Interviewer: The target is a putative ModE family transcriptional regulator from Desulfobacteraceae: MGNTHEKLRIKLWIECETGDSIFGEGQMRILETIQEQGSINAAAKTLKMGYRSMWGRLRKMEKRLGKPLLERHKGGAEGGHSDLTPEALEMIDKFKRLRLEIAEASETIFRQIYH

The starting nanobody, numbered sequentially like the target, is: QVQLVESGGGLVQAGGSLRLSCAASGRTYRILYMGWFRQAPGKEREIVGAISWSFGDTYYADSVRGRVTISRDYAQNTVYLQMNSLKPEDTAVYYCAAKDVRRRGGSLGPSDFDYWGQGTQVTVSS

Here is the predicted structure of the unmutated complex.
Amino acid sequence: MGNTHEKLRIKLWIECETGDSIFGEGQMRILETIQEQGSINAAAKTLKMGYRSMWGRLRKMEKRLGKPLLERHKGGAEGGHSDLTPEALEMIDKFKRLRLEIAEASETIFRQIYH
Amino acid sequence: QVQLVESGGGLVQAGGSLRLSCAASGRTYRILYMGWFRQAPGKEREIVGAISWSFGDTYYADSVRGRVTISRDYAQNTVYLQMNSLKPEDTAVYYCAAKDVRRRGGSLGPSDFDYWGQGTQVTVSS
Repeated sequence: MGNTHEKLRIKLWIECETGDSIFGEGQMRILETIQEQGSINAAAKTLKMGYRSMWGRLRKMEKRLGKPLLERHKGGAEGGHSDLTPEALEMIDKFKRLRLEIAEASETIFRQIYH
Repeated sequence: QVQLVESGGGLVQAGGSLRLSCAASGRTYRILYMGWFRQAPGKEREIVGAISWSFGDTYYADSVRGRVTISRDYAQNTVYLQMNSLKPEDTAVYYCAAKDVRRRGGSLGPSDFDYWGQGTQVTVSS
């Protein structure tokens, strides 16, 4: 049964002590899409999410993390764009590293237990 | 900060199949996209396809759609390019590339990727 036709899947998120989610794969996808697209509106379109809903999720993330996640940059006459803050990029780096190390370790543990 | 090494190139008959591998090392957790590019003699480097590192979403160039599959082994830091129904026009040097999460923009051209492998030759004989 173990590793013949089966593959371990893991979903990760970080919670505070009250059980509220702070950061996870969904939040990372939102932030990475904003960085890729350069604006909240473009990211919302890419993720098929309403602009106000996207903004609400971003504010919720910032409140729970206690850190700013976006820097708004004024453009010329037409507008600006949004970049991830250094704090947001660091958080993504740490979370992606956590995911990788857990994936590597869990593969070994899975084989040992379900071999 | 990220090193990429391709393997699996070689000579194959038209209609045949070939699987390329790209092993990544270093700060691989910073990878946003892994991509495969190719460059025939005298031509510009062109995308074959790309895969979102964190989520596995794929993109394929129209010239190869339906004939190639990109997959990844996240735990082993490896991306694969499976090529089927190969044509002489597929003869090229194939490059693995990676786009850093800190790079802005959604474009997937050669100038949008930060790390490159040395390339592996694929030759399709008629």

Designer: All structures and outcomes here are computed predictions, plausible but not confirmed by measurement.

Interviewer: In the binder's CDR3, R102 touches target L89 and hydrogen-bonds through its backbone to target Q35. Is R102Y something I'd regret ordering?

Designer: No, it improves predicted binding, and this variant becomes the working design. The tyrosine keeps those contacts and also rests against target D93. Elsewhere, binder L32 meets target E36 and binder F55 meets target E25. The ring probably covers this helical surface better than a flexible arginine does.

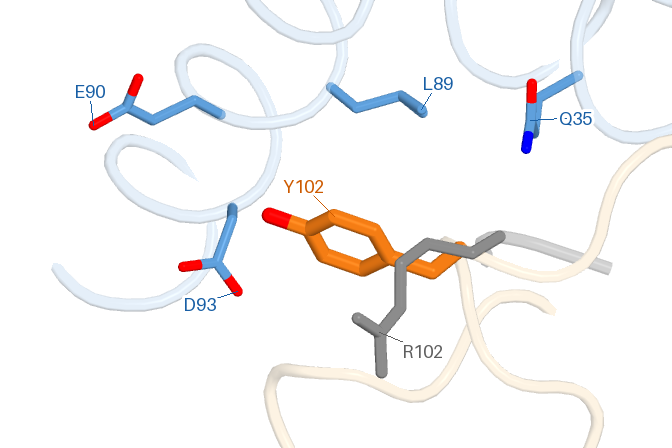
R102Y beside target Q35, L89, E90 and D93, with the old side chain in gray, the new one in orange and target residues in blue. These views use one predicted model apiece and draw its polar contacts as dashes; the description keeps to bonds found in a majority of the models.

Interviewer: D57 in CDR2 forms a salt bridge with target R29. True or false: the D57E variant binds less tightly than the working design.

Designer: True, it is predicted to bind far less tightly, and no reliable bound arrangement emerges. Glutamate keeps the charge but is one carbon longer, so the salt bridge may depend on aspartate's shorter reach.

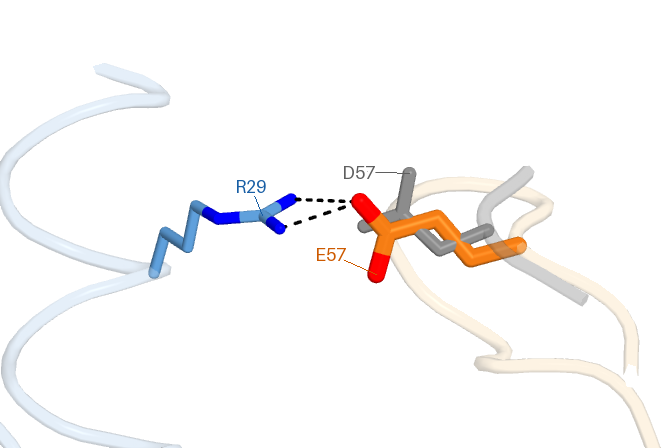
D57E shown with target R29.

Interviewer: Nearby, binder F55 lies against target E25, M28 and R29. Describe how the F55Y variant binds compared with the working design.

Designer: Much more weakly, by the prediction, which cannot place it with confidence. Tyrosine adds only a hydroxyl. My inference is that this polar group lacks room or a hydrogen-bond partner where the ring meets the helix.

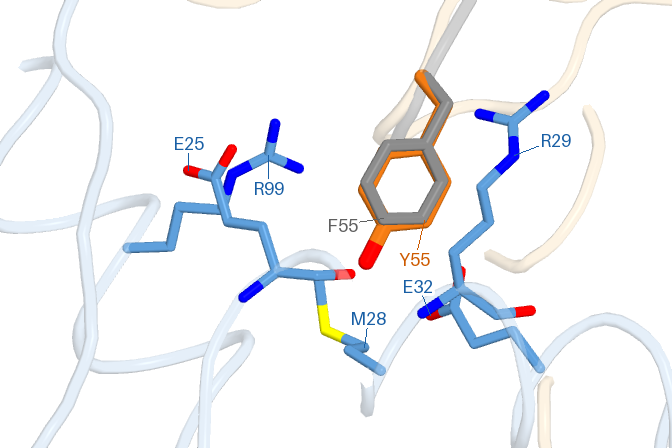
F55Y overlaid on the earlier design's pose, with target E25, M28, R29, E32 and R99.

Interviewer: Binder S54 hydrogen-bonds to target E32 and K96, and through its backbone to target R99. Which binds more tightly, the S54T variant or the working design?

Designer: The working design, by a wide computed margin. The variant has no dependable pose. Threonine retains the hydroxyl, but its extra methyl could crowd the site or turn that hydroxyl away from its partners.

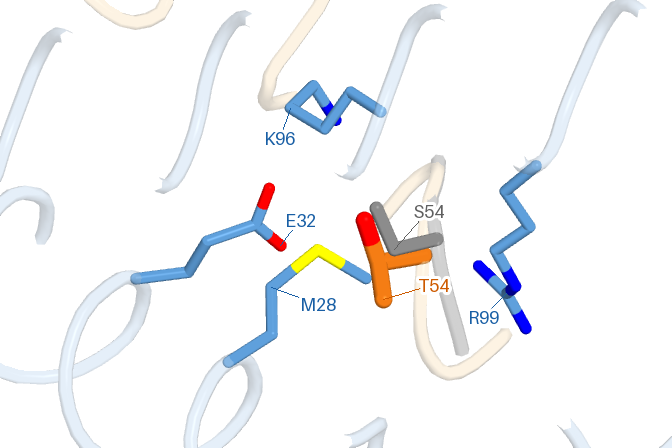
S54T overlaid on the earlier design's pose, among target M28, E32, K96 and R99.

Interviewer: In CDR1, Y29 rests on target K96, R97 and L100. Would I regret ordering Y29W?

Designer: No, modelled binding improves, and Y29W joins R102Y in the working design. Tryptophan keeps those neighbors, extends to target D93 and hydrogen-bonds to it, while its backbone bonds to target K96. Binder R104 also settles against target D83. The larger ring likely covers more of the leucine and the carbon stems of the charged residues, with its NH available to the aspartate.

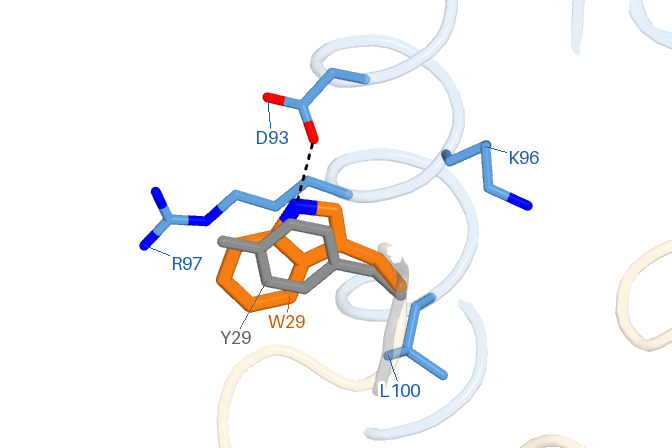
Y29W beside target D93, K96, R97 and L100.

Interviewer: Binder D100, in CDR3, has no lasting contact with the target. True or false: the D100S variant binds less tightly than the working design.

Designer: False; predicted binding is roughly equal, and the mutation is not kept. Serine makes no steady contact either. Binder Y102 gains a hydrogen bond to target E32, but binder W29 and I31 lose their backbone bonds to target K96, and binder R72 approaches the like-charged target R99. Such indirect shifts may cancel out.

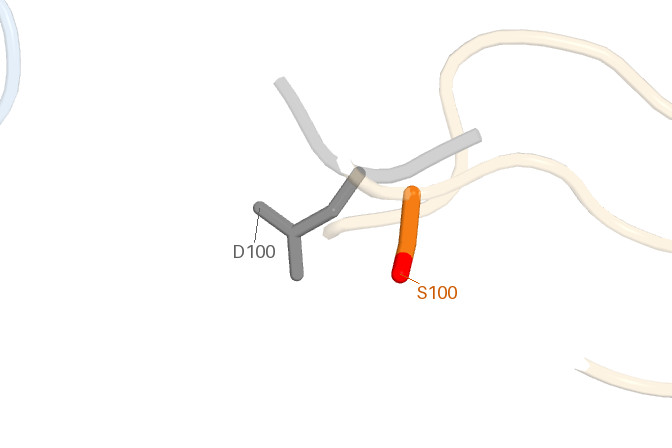
D100S, with no target residue near enough to draw.

Interviewer: L32 in CDR1 sits against target E32 and E36. How does the L32D variant bind compared with the working design?

Designer: It is expected to bind far more weakly, with no convincing placement on the target. Leucine can lie along the carbon portions of those glutamates. Aspartate probably gives up that nonpolar contact and is repelled by their negative charges.

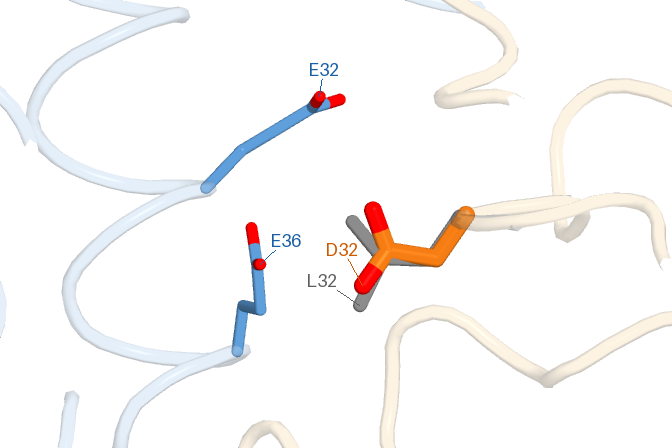
L32D overlaid on the earlier design's pose, with target E32 and E36.

Interviewer: G106 in CDR3 only grazes target E36. Compare the G106H variant with the working design: which binds more tightly?

Designer: The working design does, and the predicted gap is large. Histidine reaches target Q37 and G38, but binder W29 loses target L100. Binder S54 loses its bond to target K96 and its backbone bond to target R99, although it and binder Y74 form new hydrogen bonds to that arginine. Making room for a side chain here may shift the binder at a cost to distant contacts.

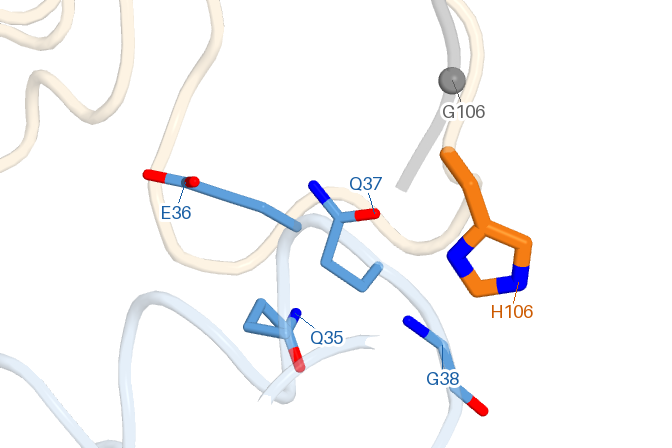
G106H beside target Q35, E36, Q37 and G38.

Interviewer: V101 in CDR3 touches target K96, and its backbone bonds to target Q35. Is V101I a mutation I'd regret ordering?

Designer: No, it strengthens computed binding and is carried into the working design. Isoleucine preserves those contacts and adds target I92 and D93, so its extra carbon plausibly fills space that valine leaves open. Binder L32 now touches target Q35, and hydrogen bonds appear from binder S52 to target E36 and from binder Y102 to target D93. In exchange, some hydrogen bonding by binder W29, Y33 and the Y102 backbone disappears.

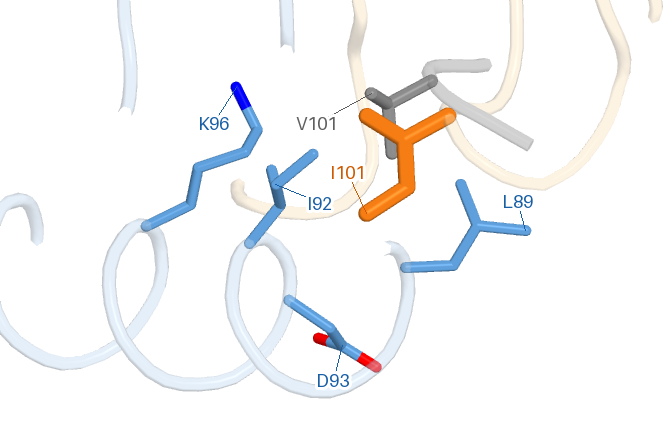
V101I among target L89, I92, D93 and K96.

Interviewer: In this working design, binder G106 shares a backbone-to-backbone hydrogen bond with target E36. True or false: the G106S variant binds less tightly.

Designer: True, predicted binding is weaker, so glycine stays. Serine touches target Q37, but the backbone bond is gone. As with histidine, binder S54 loses its bond to target K96 and its backbone bond to target R99. Even a small side chain seems to disturb the loop's close approach.

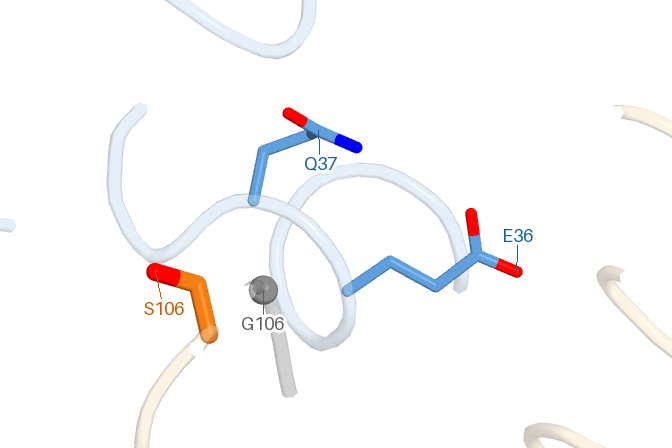
G106S next to target E36 and Q37.

Interviewer: Binder Y102 lies against target L89 and D93 and hydrogen-bonds to the latter. Describe how the Y102I variant compares with the working design.

Designer: It binds much more weakly in the model. Isoleucine makes only a backbone bond to target Q35, and neighboring binder I101 loses target I92. Gains elsewhere, including a salt bridge from binder R30 to target D93, do not compensate. Hydrophobicity alone appears insufficient here, and tyrosine's reach, flat ring and hydroxyl may all contribute.

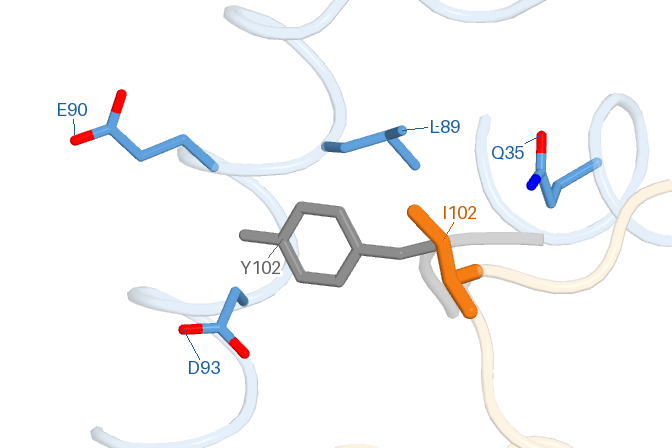
Y102I beside target Q35, L89, E90 and D93.

Interviewer: Binder W29 spans target D93, K96, R97 and L100. Which binds more tightly, the W29E variant or the working design?

Designer: The prediction strongly favors the working design and finds no trustworthy pose for the variant. Glutamate might seem a match for the lysine and arginine, but it likely sacrifices the ring's broad contact while bringing a negative charge near target D93.

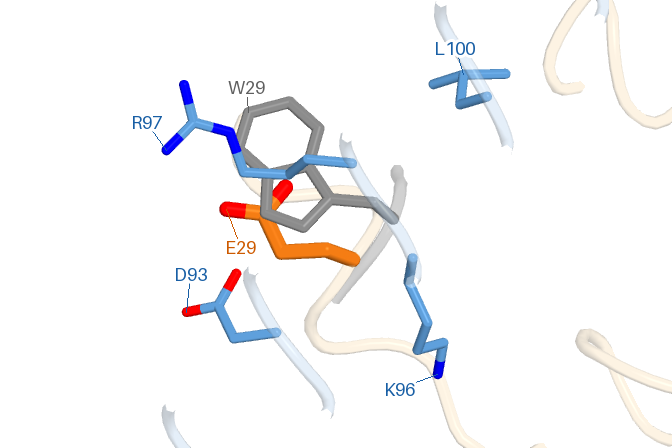
W29E with target D93, K96, R97 and L100.

Interviewer: W29R puts a positive charge in place of the same tryptophan, which hydrogen-bonds to target D93. Would I regret ordering it?

Designer: Probably; predicted binding gets far worse, and the bound arrangement is again uncertain. Arginine could pair with the aspartate, but it would sit beside target K96 and R97. Since neither charge is tolerated, this mixed patch seems to prefer a broad, neutral ring.

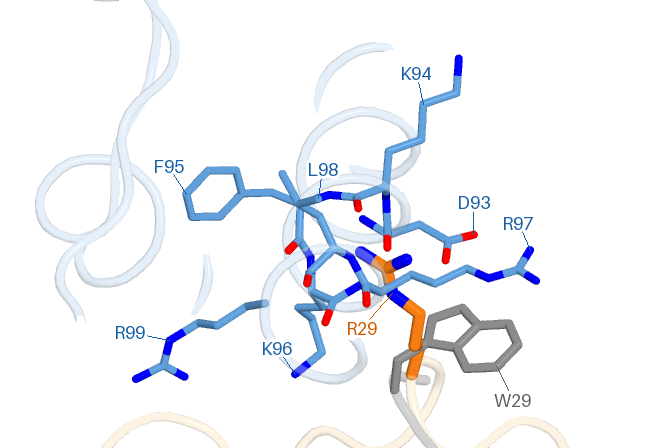
W29R overlaid on the earlier design's pose, along target residues D93 through R99.

Interviewer: R104 in CDR3 contacts target loop residues G38 and H81, with a hydrogen bond to H81 and a salt bridge to target D83. True or false: the R104M variant binds less tightly than the working design.

Designer: True, the computed loss is large, and no pose is convincing. Methionine is long and flexible but uncharged, and its side chain cannot donate hydrogen bonds. That suggests arginine's charged tip is what secures this part of the interface.

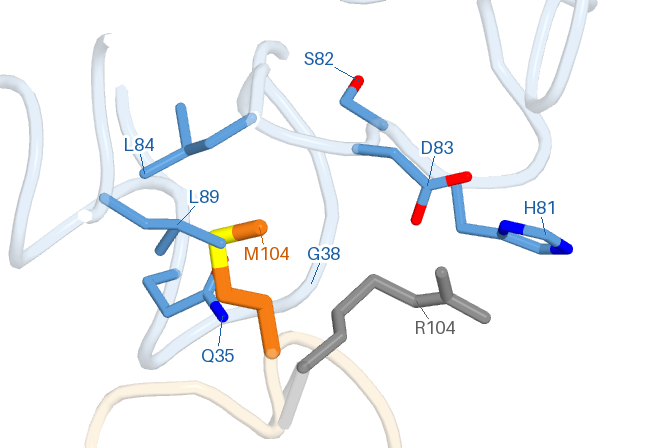
R104M overlaid on the earlier design's pose, near target Q35, G38, H81 and D83.

Interviewer: R104Y replaces that same partner of target H81 and D83. How does this variant bind compared with the working design?

Designer: Far more weakly, according to the prediction, and its position on the target is unresolved. Tyrosine offers a ring and a hydrogen-bond donor, but like methionine it cannot form the salt bridge, which may explain both results.

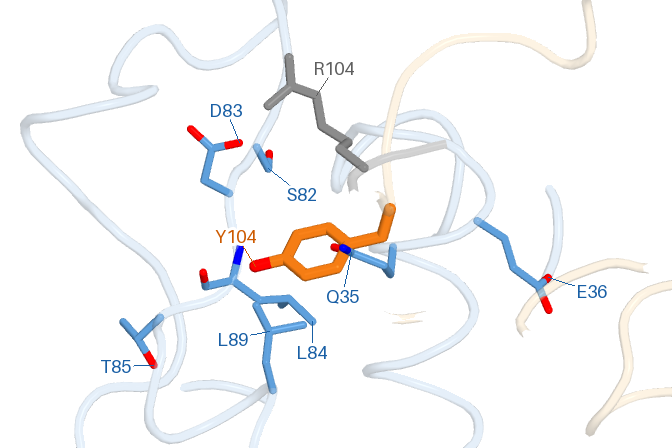
R104Y overlaid on the earlier design's pose, near target Q35, E36, S82, D83 and L84.

Interviewer: W29Y restores the binder's original tyrosine where tryptophan touches target D93, K96, R97 and L100. Which binds more tightly, this variant or the working design?

Designer: The working design, by a large predicted margin. Tyrosine keeps target K96, R97 and L100 but loses D93, hydrogen bond included. Despite some gains elsewhere, binder I101 also loses target I92, and binder S52 its bond to target E36. This supports the idea that tryptophan's size and ring NH matter beyond simply being aromatic.

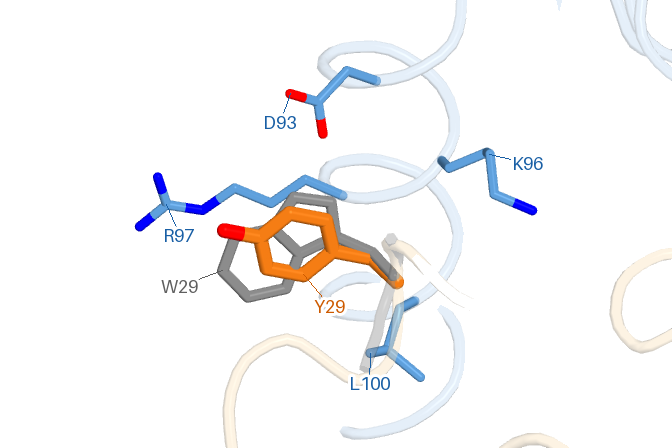
W29Y beside target D93, K96, R97 and L100.

Interviewer: Which design comes out best overall?

Designer: The Y29W/V101I/R102Y variant, which is predicted to bind far better than the starting nanobody and has a confidently modelled interface. Its sequence is: QVQLVESGGGLVQAGGSLRLSCAASGRTWRILYMGWFRQAPGKEREIVGAISWSFGDTYYADSVRGRVTISRDYAQNTVYLQMNSLKPEDTAVYYCAAKDIYRRGGSLGPSDFDYWGQGTQVTVSS

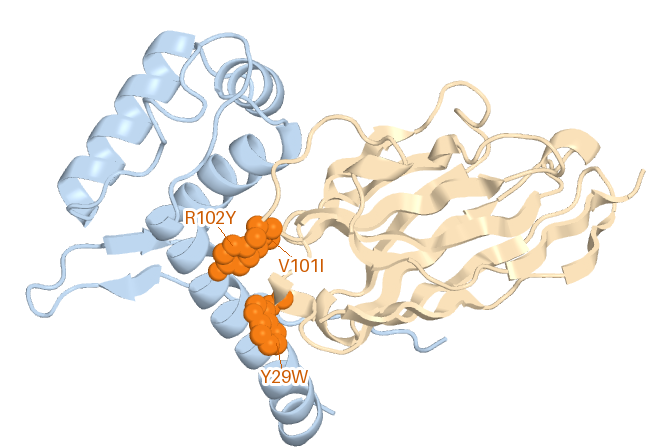
The final complex, with the target in pale blue, the binder in pale orange and the Y29W/V101I/R102Y side chains as orange spheres.

Interviewer: What does this target want from a binder?

Designer: The predictions favor large, uncharged side chains along the target helix from L89 to L100. On the binder, that means tryptophan at 29, isoleucine at 101 and tyrosine at 102, with the aromatic residues hydrogen-bonding to target D93. Against the target helix running from M28 to E36, they favor nonpolar binder L32 and F55, plus a small serine at 54 that links target E32 and K96.

Charge appears most useful where it has a specific partner, as binder D57 has in target R29 and binder R104 has in target D83. Glycine is preferred at binder 106, where the backbones meet. The predictions argue against a charge at binder 29, an acid at 32, losing the ring at 102 or neutralizing 104. They also call for care with conservative changes in CDR2, where an added methyl at 54, hydroxyl at 55 or carbon at 57 is each enough to weaken expected binding sharply.